Fitting a nanobody to a bacterial MazF protein

An arginine reached out from a loop of the target and lay among a phenylalanine and two aspartates of the starting nanobody. It was the landmark of a site on a bacterial MazF family transcriptional regulator, made mostly of loops and the beginning of a helix. All structures here were computed rather than measured, and each change in binding reflects how a structure prediction model rated that variant's interface.

Target sequence: MELFRGDIYHIKFPYTFDSRYPDGKNKFVLVLQSGEYFEKYNTVSILLITSDDSEKNYETTVTIKQGTTRLRKESYVVCAQPYTVKKSLFDGNGYRGRLDSSVLDEVDEKLYIGLCMDSQNE

Starting nanobody: EVQLVESGGGVVQPGGSLRLSCAASGFTFSTFASYWYRQAAGIERELIASIFDDGSTYYVDSVKGRFTISRDNSENTMYLQMNSLRAEDTGLYYCASQRRPSPGSGRAEYYWGQGTLVTVSS

In silico complex, binder last:
Amino acid sequence: MELFRGDIYHIKFPYTFDSRYPDGKNKFVLVLQSGEYFEKYNTVSILLITSDDSEKNYETTVTIKQGTTRLRKESYVVCAQPYTVKKSLFDGNGYRGRLDSSVLDEVDEKLYIGLCMDSQNE
Amino acid sequence: EVQLVESGGGVVQPGGSLRLSCAASGFTFSTFASYWYRQAAGIERELIASIFDDGSTYYVDSVKGRFTISRDNSENTMYLQMNSLRAEDTGLYYCASQRRPSPGSGRAEYYWGQGTLVTVSS
């Protein structure tokens, strides 16, 4: 299955640090990678998406407006903590839409900030 | 090469109905998320209805129950049926569509029509 940067999926996310979820926890995720270079890997980098509005106003959060994707609620991309997961967690039944380019540009900016890539003093 | 052309706008009395059309060339509606937006004078363009690749729909509360988004795959045309029109429905109505990028592209393409004017006046 081919994954595209900006796609949203519902997957069983491997929540390996909490014994209450031995098989993982269902999460919406944003795919960060696509292209020929990444087709050879069995893994992909993602960001978690939540509908918890306590996340709305953090500097490293991007809003997905209700109605622009198949997510039922206004949702938030948590950009400061990327994860790597197996591509085998993804299937077409989990697909929930794709972010537009302006929202993806915001994600890029928030990733840059969240990973401390904007350091001025090195 | 991709074009979206709206039609069906006009002047209508409160309580009346209109059906807007959005004809597409250069891509196929049935494989992409598609949208109706409207813009009233002095206000930012707002999403009012969505139809997704799986046929599911979204409506903002102000139009729910009065407006119906649909598509006809044989004509490659999307529609907005607007019933029980009100003065606040007056505005320029745009269709928009999103498609998945080609493999290797990191950006979704978003396409807009030119708009069709709807005026609801007594």

Residues are numbered sequentially along each chain, not by an antibody scheme.

The first candidate was G104->S/E109->Y, both in CDR3. G104 had grazed target G35, while E109 had no steady partner. The pair was predicted to improve binding and became the working design. Y109 rested against target S101 and S102 and hydrogen-bonded to target D105, while S104 brushed target S34 and G35. Binder A108 and Y110 also gained backbone hydrogen bonds, but this comparison could not say which mutation helped.

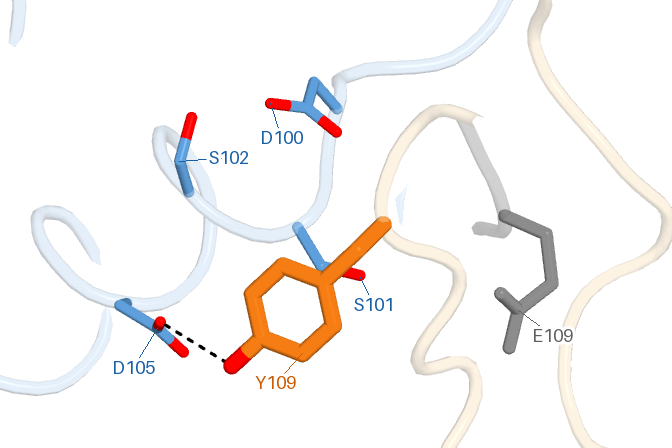
E109->Y beside target D100, S101, S102 and D105, with the old side chain gray, the new one orange and target residues blue. These views use one predicted model apiece and draw its polar contacts as dashes; only those that persist from model to model count as bonds in the text.

Y35->N changed a CDR1 tyrosine that lay against target T68 and hydrogen-bonded to its backbone. By the model, this candidate was far less likely to bind, and it could not be placed reliably. Asparagine can form hydrogen bonds, but probably lacked the reach and surface of the ring.

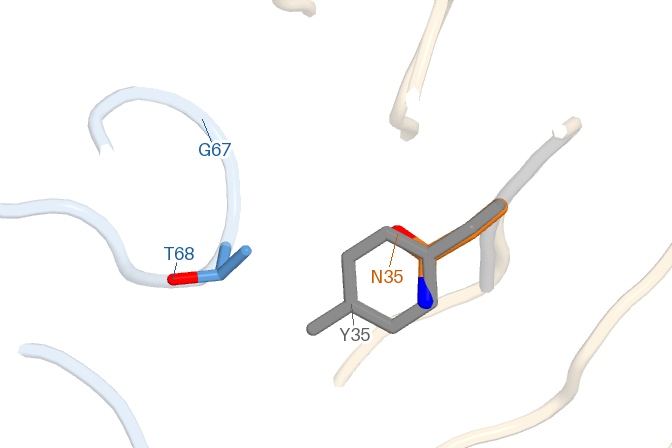
Y35->N, laid onto the earlier pose, with target G67 and T68.

Y58->N/R107->H replaced a CDR2 ring resting on target Q66 and G67, and a CDR3 arginine salt-bridged to target D105. The prediction was severe damage, with no dependable arrangement of the complex. Losing either the aromatic surface or the long, charged side chain could have been responsible.

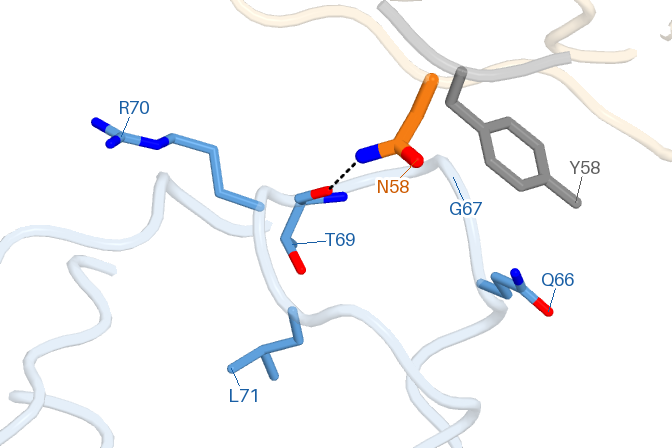
Y58->N with target Q66, G67, T69, R70 and L71.

Next came S105->K/Y110->L in CDR3. S105 had skimmed target R5 and S34, and Y110 had leaned on target D100, also bonding to it through its own backbone. Binding was predicted to be greatly impaired, and the model found no convincing fit. A lysine near target R5 may have been repelled, or leucine may have been a poor substitute for a flat ring.

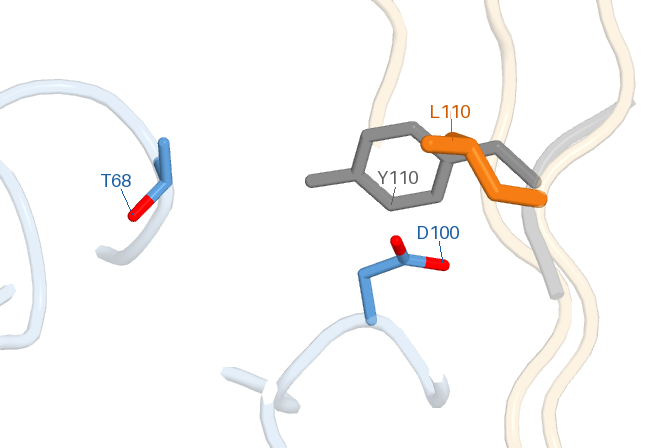
Y110->L, overlaid on the earlier pose, with target T68 and D100.

D54->Y/S105->D altered the same serine along with a CDR2 aspartate that lay against the landmark arginine, target R70, in a salt bridge. This was predicted to be highly damaging, leaving the nanobody's position uncertain. The lost charge pairing was a plausible cause, though the mutation at 105 could have contributed.

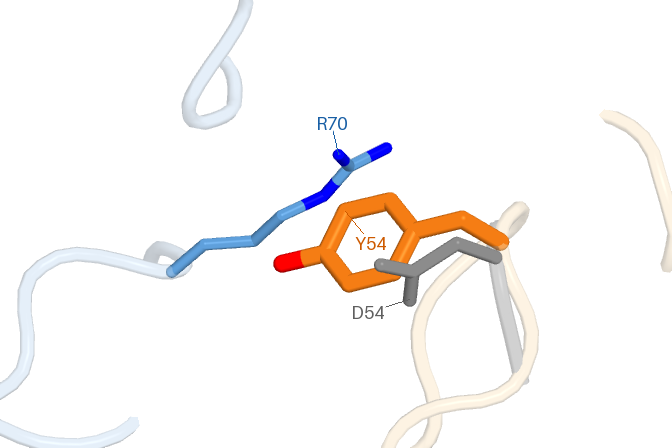
D54->Y, laid onto the earlier pose, beside target R70.

Y35->H put a different ring in place of the tyrosine on target T68. The model judged binding much less likely and offered no trustworthy pose. Histidine and asparagine are both shorter than tyrosine, so the two results suggested that this position needed a long ring carrying its hydroxyl out to the target backbone.

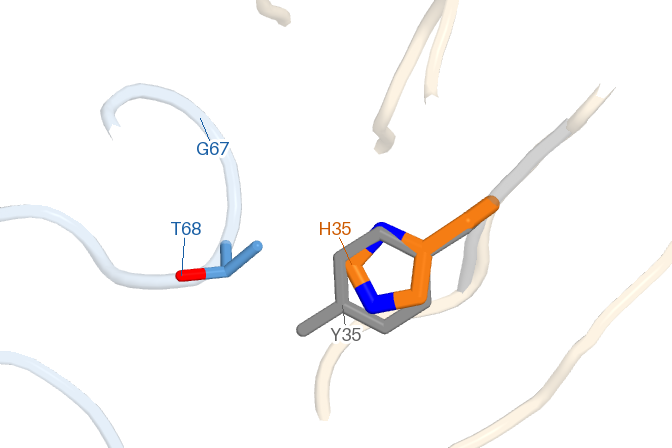
Y35->H, overlaid on the earlier pose, with target G67 and T68.

Y109->H exchanged the tyrosine touching target S101, S102 and D105. It was predicted to be tolerated, with no real change, and was not kept. H109 retained only the contact with target S101. Binder Y110 lost its backbone bond, while R107 gained a bond to the backbone of target S101. The tyrosine's extra contacts seemed dispensable.

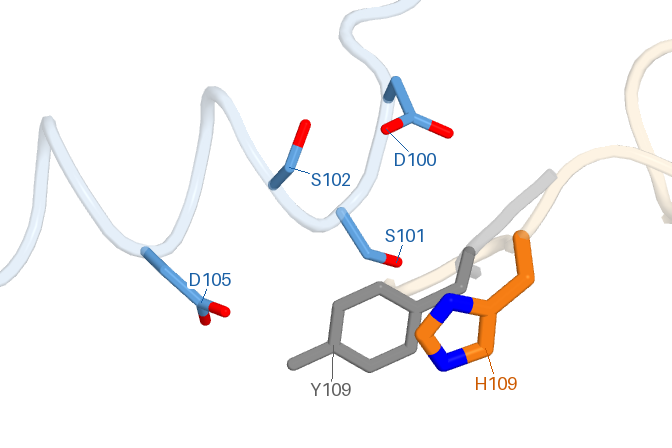
Y109->H with target D100, S101, S102 and D105.

S105->E/G106->R placed charges on two CDR3 residues that had lightly touched target R5 and S34, with G106 also grazing target S101. Predicted binding was about the same, so the working design stood. E105 had no steady partner and R106 made only glancing contact. Nearby, some hydrogen bonds gave way to packing. These two positions probably lay at the margin of the interface.

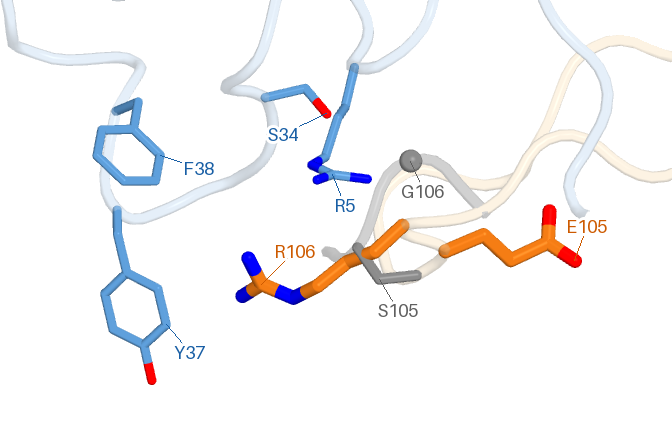
S105->E/G106->R with target R5, S34, Y37 and F38.

Y109->E restored the original glutamate, removing the ring that met target S101, S102 and D105. The reversal was predicted to be advantageous and was carried forward. E109 only brushed target S101, and binder Y110 lost its backbone bond, so the contacts did not explain the gain. The working design now differed from the start only by G104->S, which singled out that inconspicuous serine as the useful half of the first candidate.

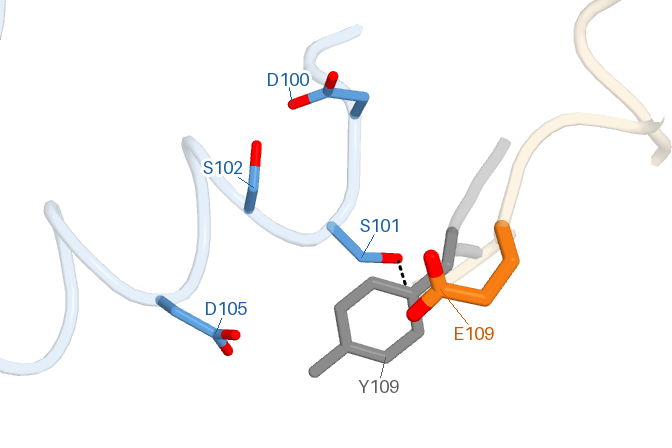
Y109->E with target D100, S101, S102 and D105.

F29->I/Q98->L combined a CDR1 position with no steady target contact and a CDR3 glutamine that lay against target R98 and bonded to its backbone. By the model, the result was more likely to bind, and both mutations joined the working design. L98 gave up the hydrogen bond but nestled against target R98 and D100. Binder P101 and P103 lost contacts, while binder R100 now met target F4, bonded to the backbone of target R5 and formed a salt bridge with target D7. Leucine may have let CDR3 settle differently, although neither mutation was tested alone.

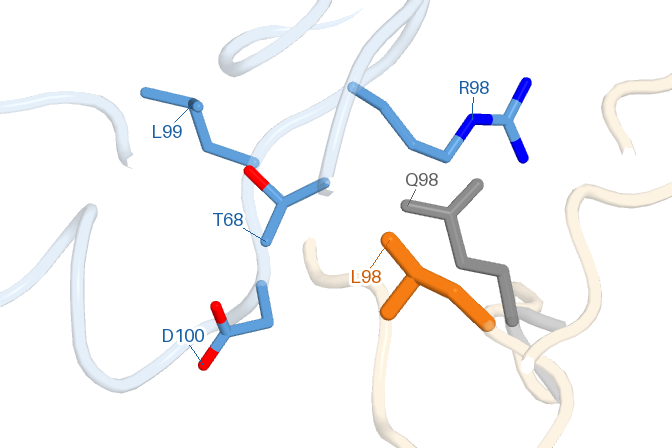
Q98->L with target T68, R98, L99 and D100.

Y58->F/E109->Y removed the hydroxyl from the ring on target Q66 and G67 and replaced a glutamate that by now hydrogen-bonded to target S101. Together they were predicted to impair binding sharply. F58 kept its neighbors, but the pose shifted, Y109 found no steady partner, and binder R100 lost its hold on target F4 and R5. Tyrosine at 109 had already compared poorly with glutamate, so the missing hydroxyl at 58 could not simply be blamed.

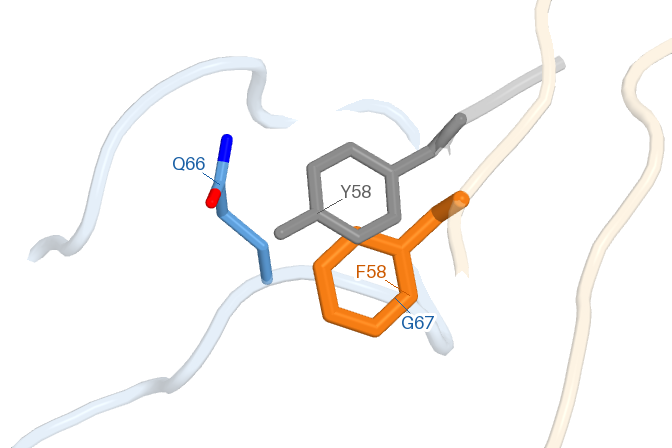
Y58->F with target Q66 and G67.

D54->E/E109->H lengthened the acid paired with target R70 and swapped out the glutamate bonded to target S101. Binding became far less likely, by the model, and no reliable complex emerged. Since glutamate keeps the charge, position 54 may have needed aspartate's shorter reach, but the histidine could also have been at fault.

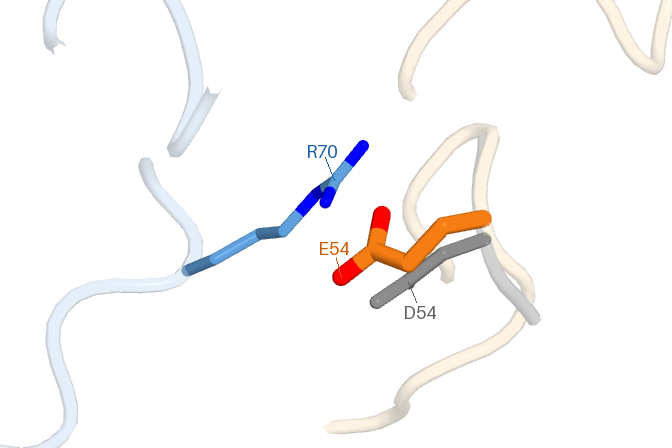
D54->E, laid onto the earlier pose, beside target R70.

P103->L changed a CDR3 proline that only grazed target F4. The predicted damage was large. The pose shifted, L103 brushed target D91, and hydrogen bonds from binder R100 to target R5 and from binder E109 to target S101 disappeared. Proline restricts the backbone, so it had probably been shaping the loop for its neighbors.

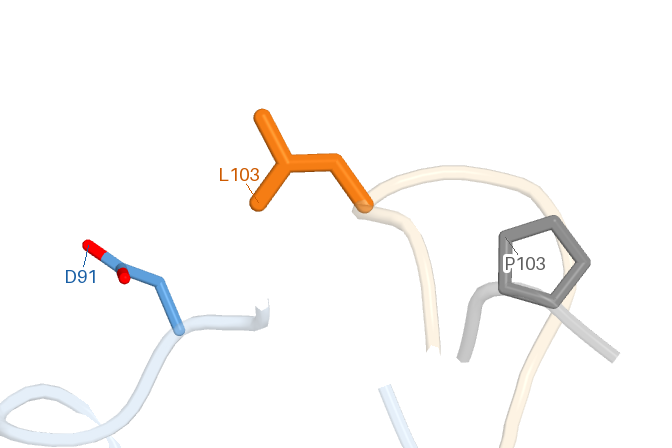
P103->L near target D91, with the old binder laid onto the new pose.

In S56->K/A108->G, the CDR2 serine had lightly touched target R70, while the CDR3 alanine had sat against target R98 and shared a backbone hydrogen bond with target S101. The pair was predicted to impair binding severely, and its placement was unresolved. Lysine may have repelled the nearby arginine, and glycine may have removed packing and loosened the loop.

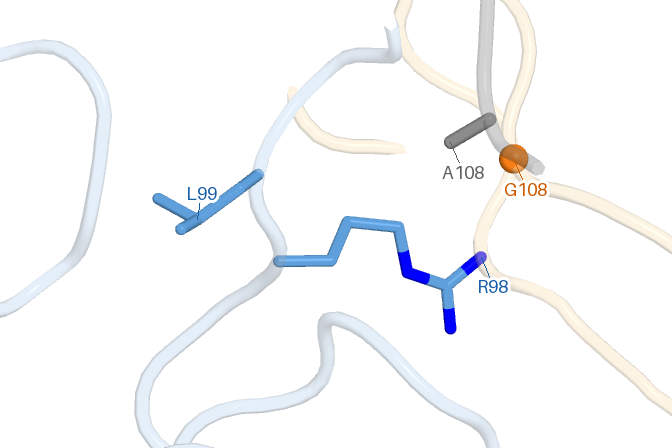
A108->G, overlaid on the earlier pose, with target R98 and L99.

I29->N/S56->D changed an isoleucine with no steady target contact and the serine beside target R70. This candidate was less likely to bind, by the model. D56 formed a salt bridge with target R72 and binder F32 gained contacts, but the pose moved and binder D54, L98 and R100 each lost some packing. The new charge pair may have drawn the nanobody out of position, or a polar residue at 29 may have unsettled CDR1.

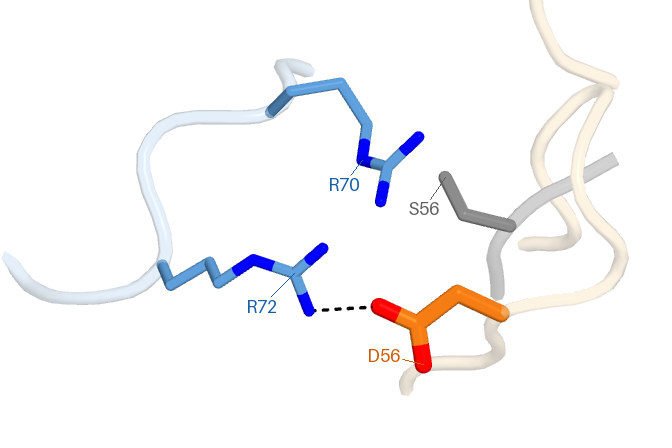
S56->D with target R70 and R72.

D54->W, on its own, replaced the aspartate salt-bridged to target R70. It was predicted to be very damaging, and the model could not settle on a pose. Aromatic rings can stack against arginine, but all three replacements tried here were consistent with a need for a small acidic side chain.

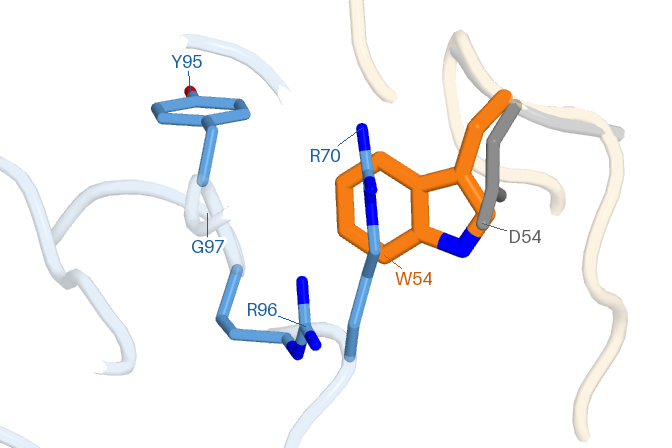
D54->W, laid onto the earlier pose, with target R70, Y95, R96 and G97.

L98->F/P101->V enlarged the leucine resting on target R98 and D100 and replaced a proline that no longer had a steady partner. The model made this candidate much less likely to bind. F98 added contact with target L99, yet binder R100 and R107 lost their hydrogen bonds to the target backbone. Extra bulk or a less constrained loop could have displaced them.

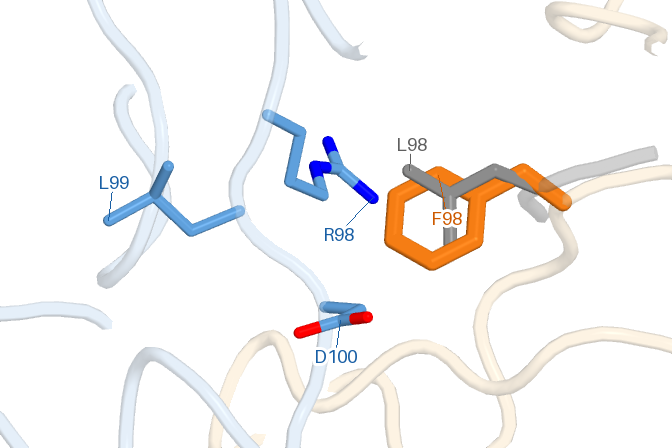
L98->F with target R98, L99 and D100.

The best design overall carried F29->I/Q98->L/G104->S. It was predicted to be far more likely to bind than the start, with a confidently modelled interface.

Final nanobody: EVQLVESGGGVVQPGGSLRLSCAASGFTISTFASYWYRQAAGIERELIASIFDDGSTYYVDSVKGRFTISRDNSENTMYLQMNSLRAEDTGLYYCASLRRPSPSSGRAEYYWGQGTLVTVSS

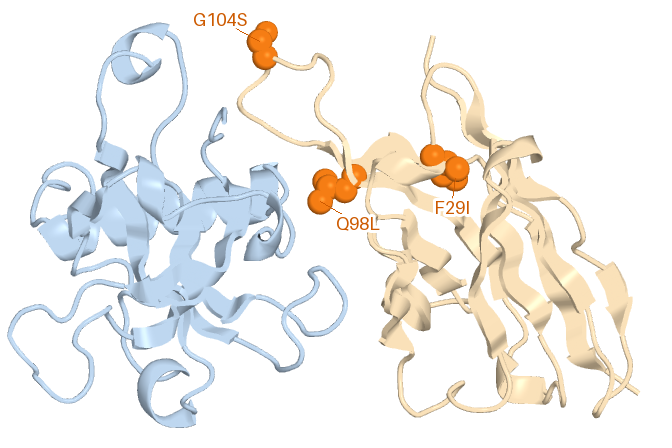
The final complex, with the target pale blue, the binder pale orange and side chains that differ from the start as orange spheres.

Along the target loop from Q66 to R70, the predictions favored aromatic surfaces and short acids. Binder Y35 supplied a ring and a far-reaching hydroxyl, F52 and Y58 covered the loop, and L47 and S50 met target G67. Binder D53 and D54 paired with target R70. Single mutations gave the clearest support for keeping tyrosine at 35 and aspartate at 54.

In CDR3, the favored design set L98, A108 and Y110 against target R98 and D100. Binder arginines at 100 and 107 reached target D7 and D105, respectively, and glutamate at 109 bonded to target S101. Proline at 103 and serine at 104 were preferred despite making little contact, while 105 and 106 accepted at least one pair of substitutions.

The predictions argued against shrinking the interface tyrosines, putting bulk in place of the acid facing target R70, or disturbing the shape of CDR3. Added contacts were a poor guide by themselves, especially when they came at the expense of existing ones.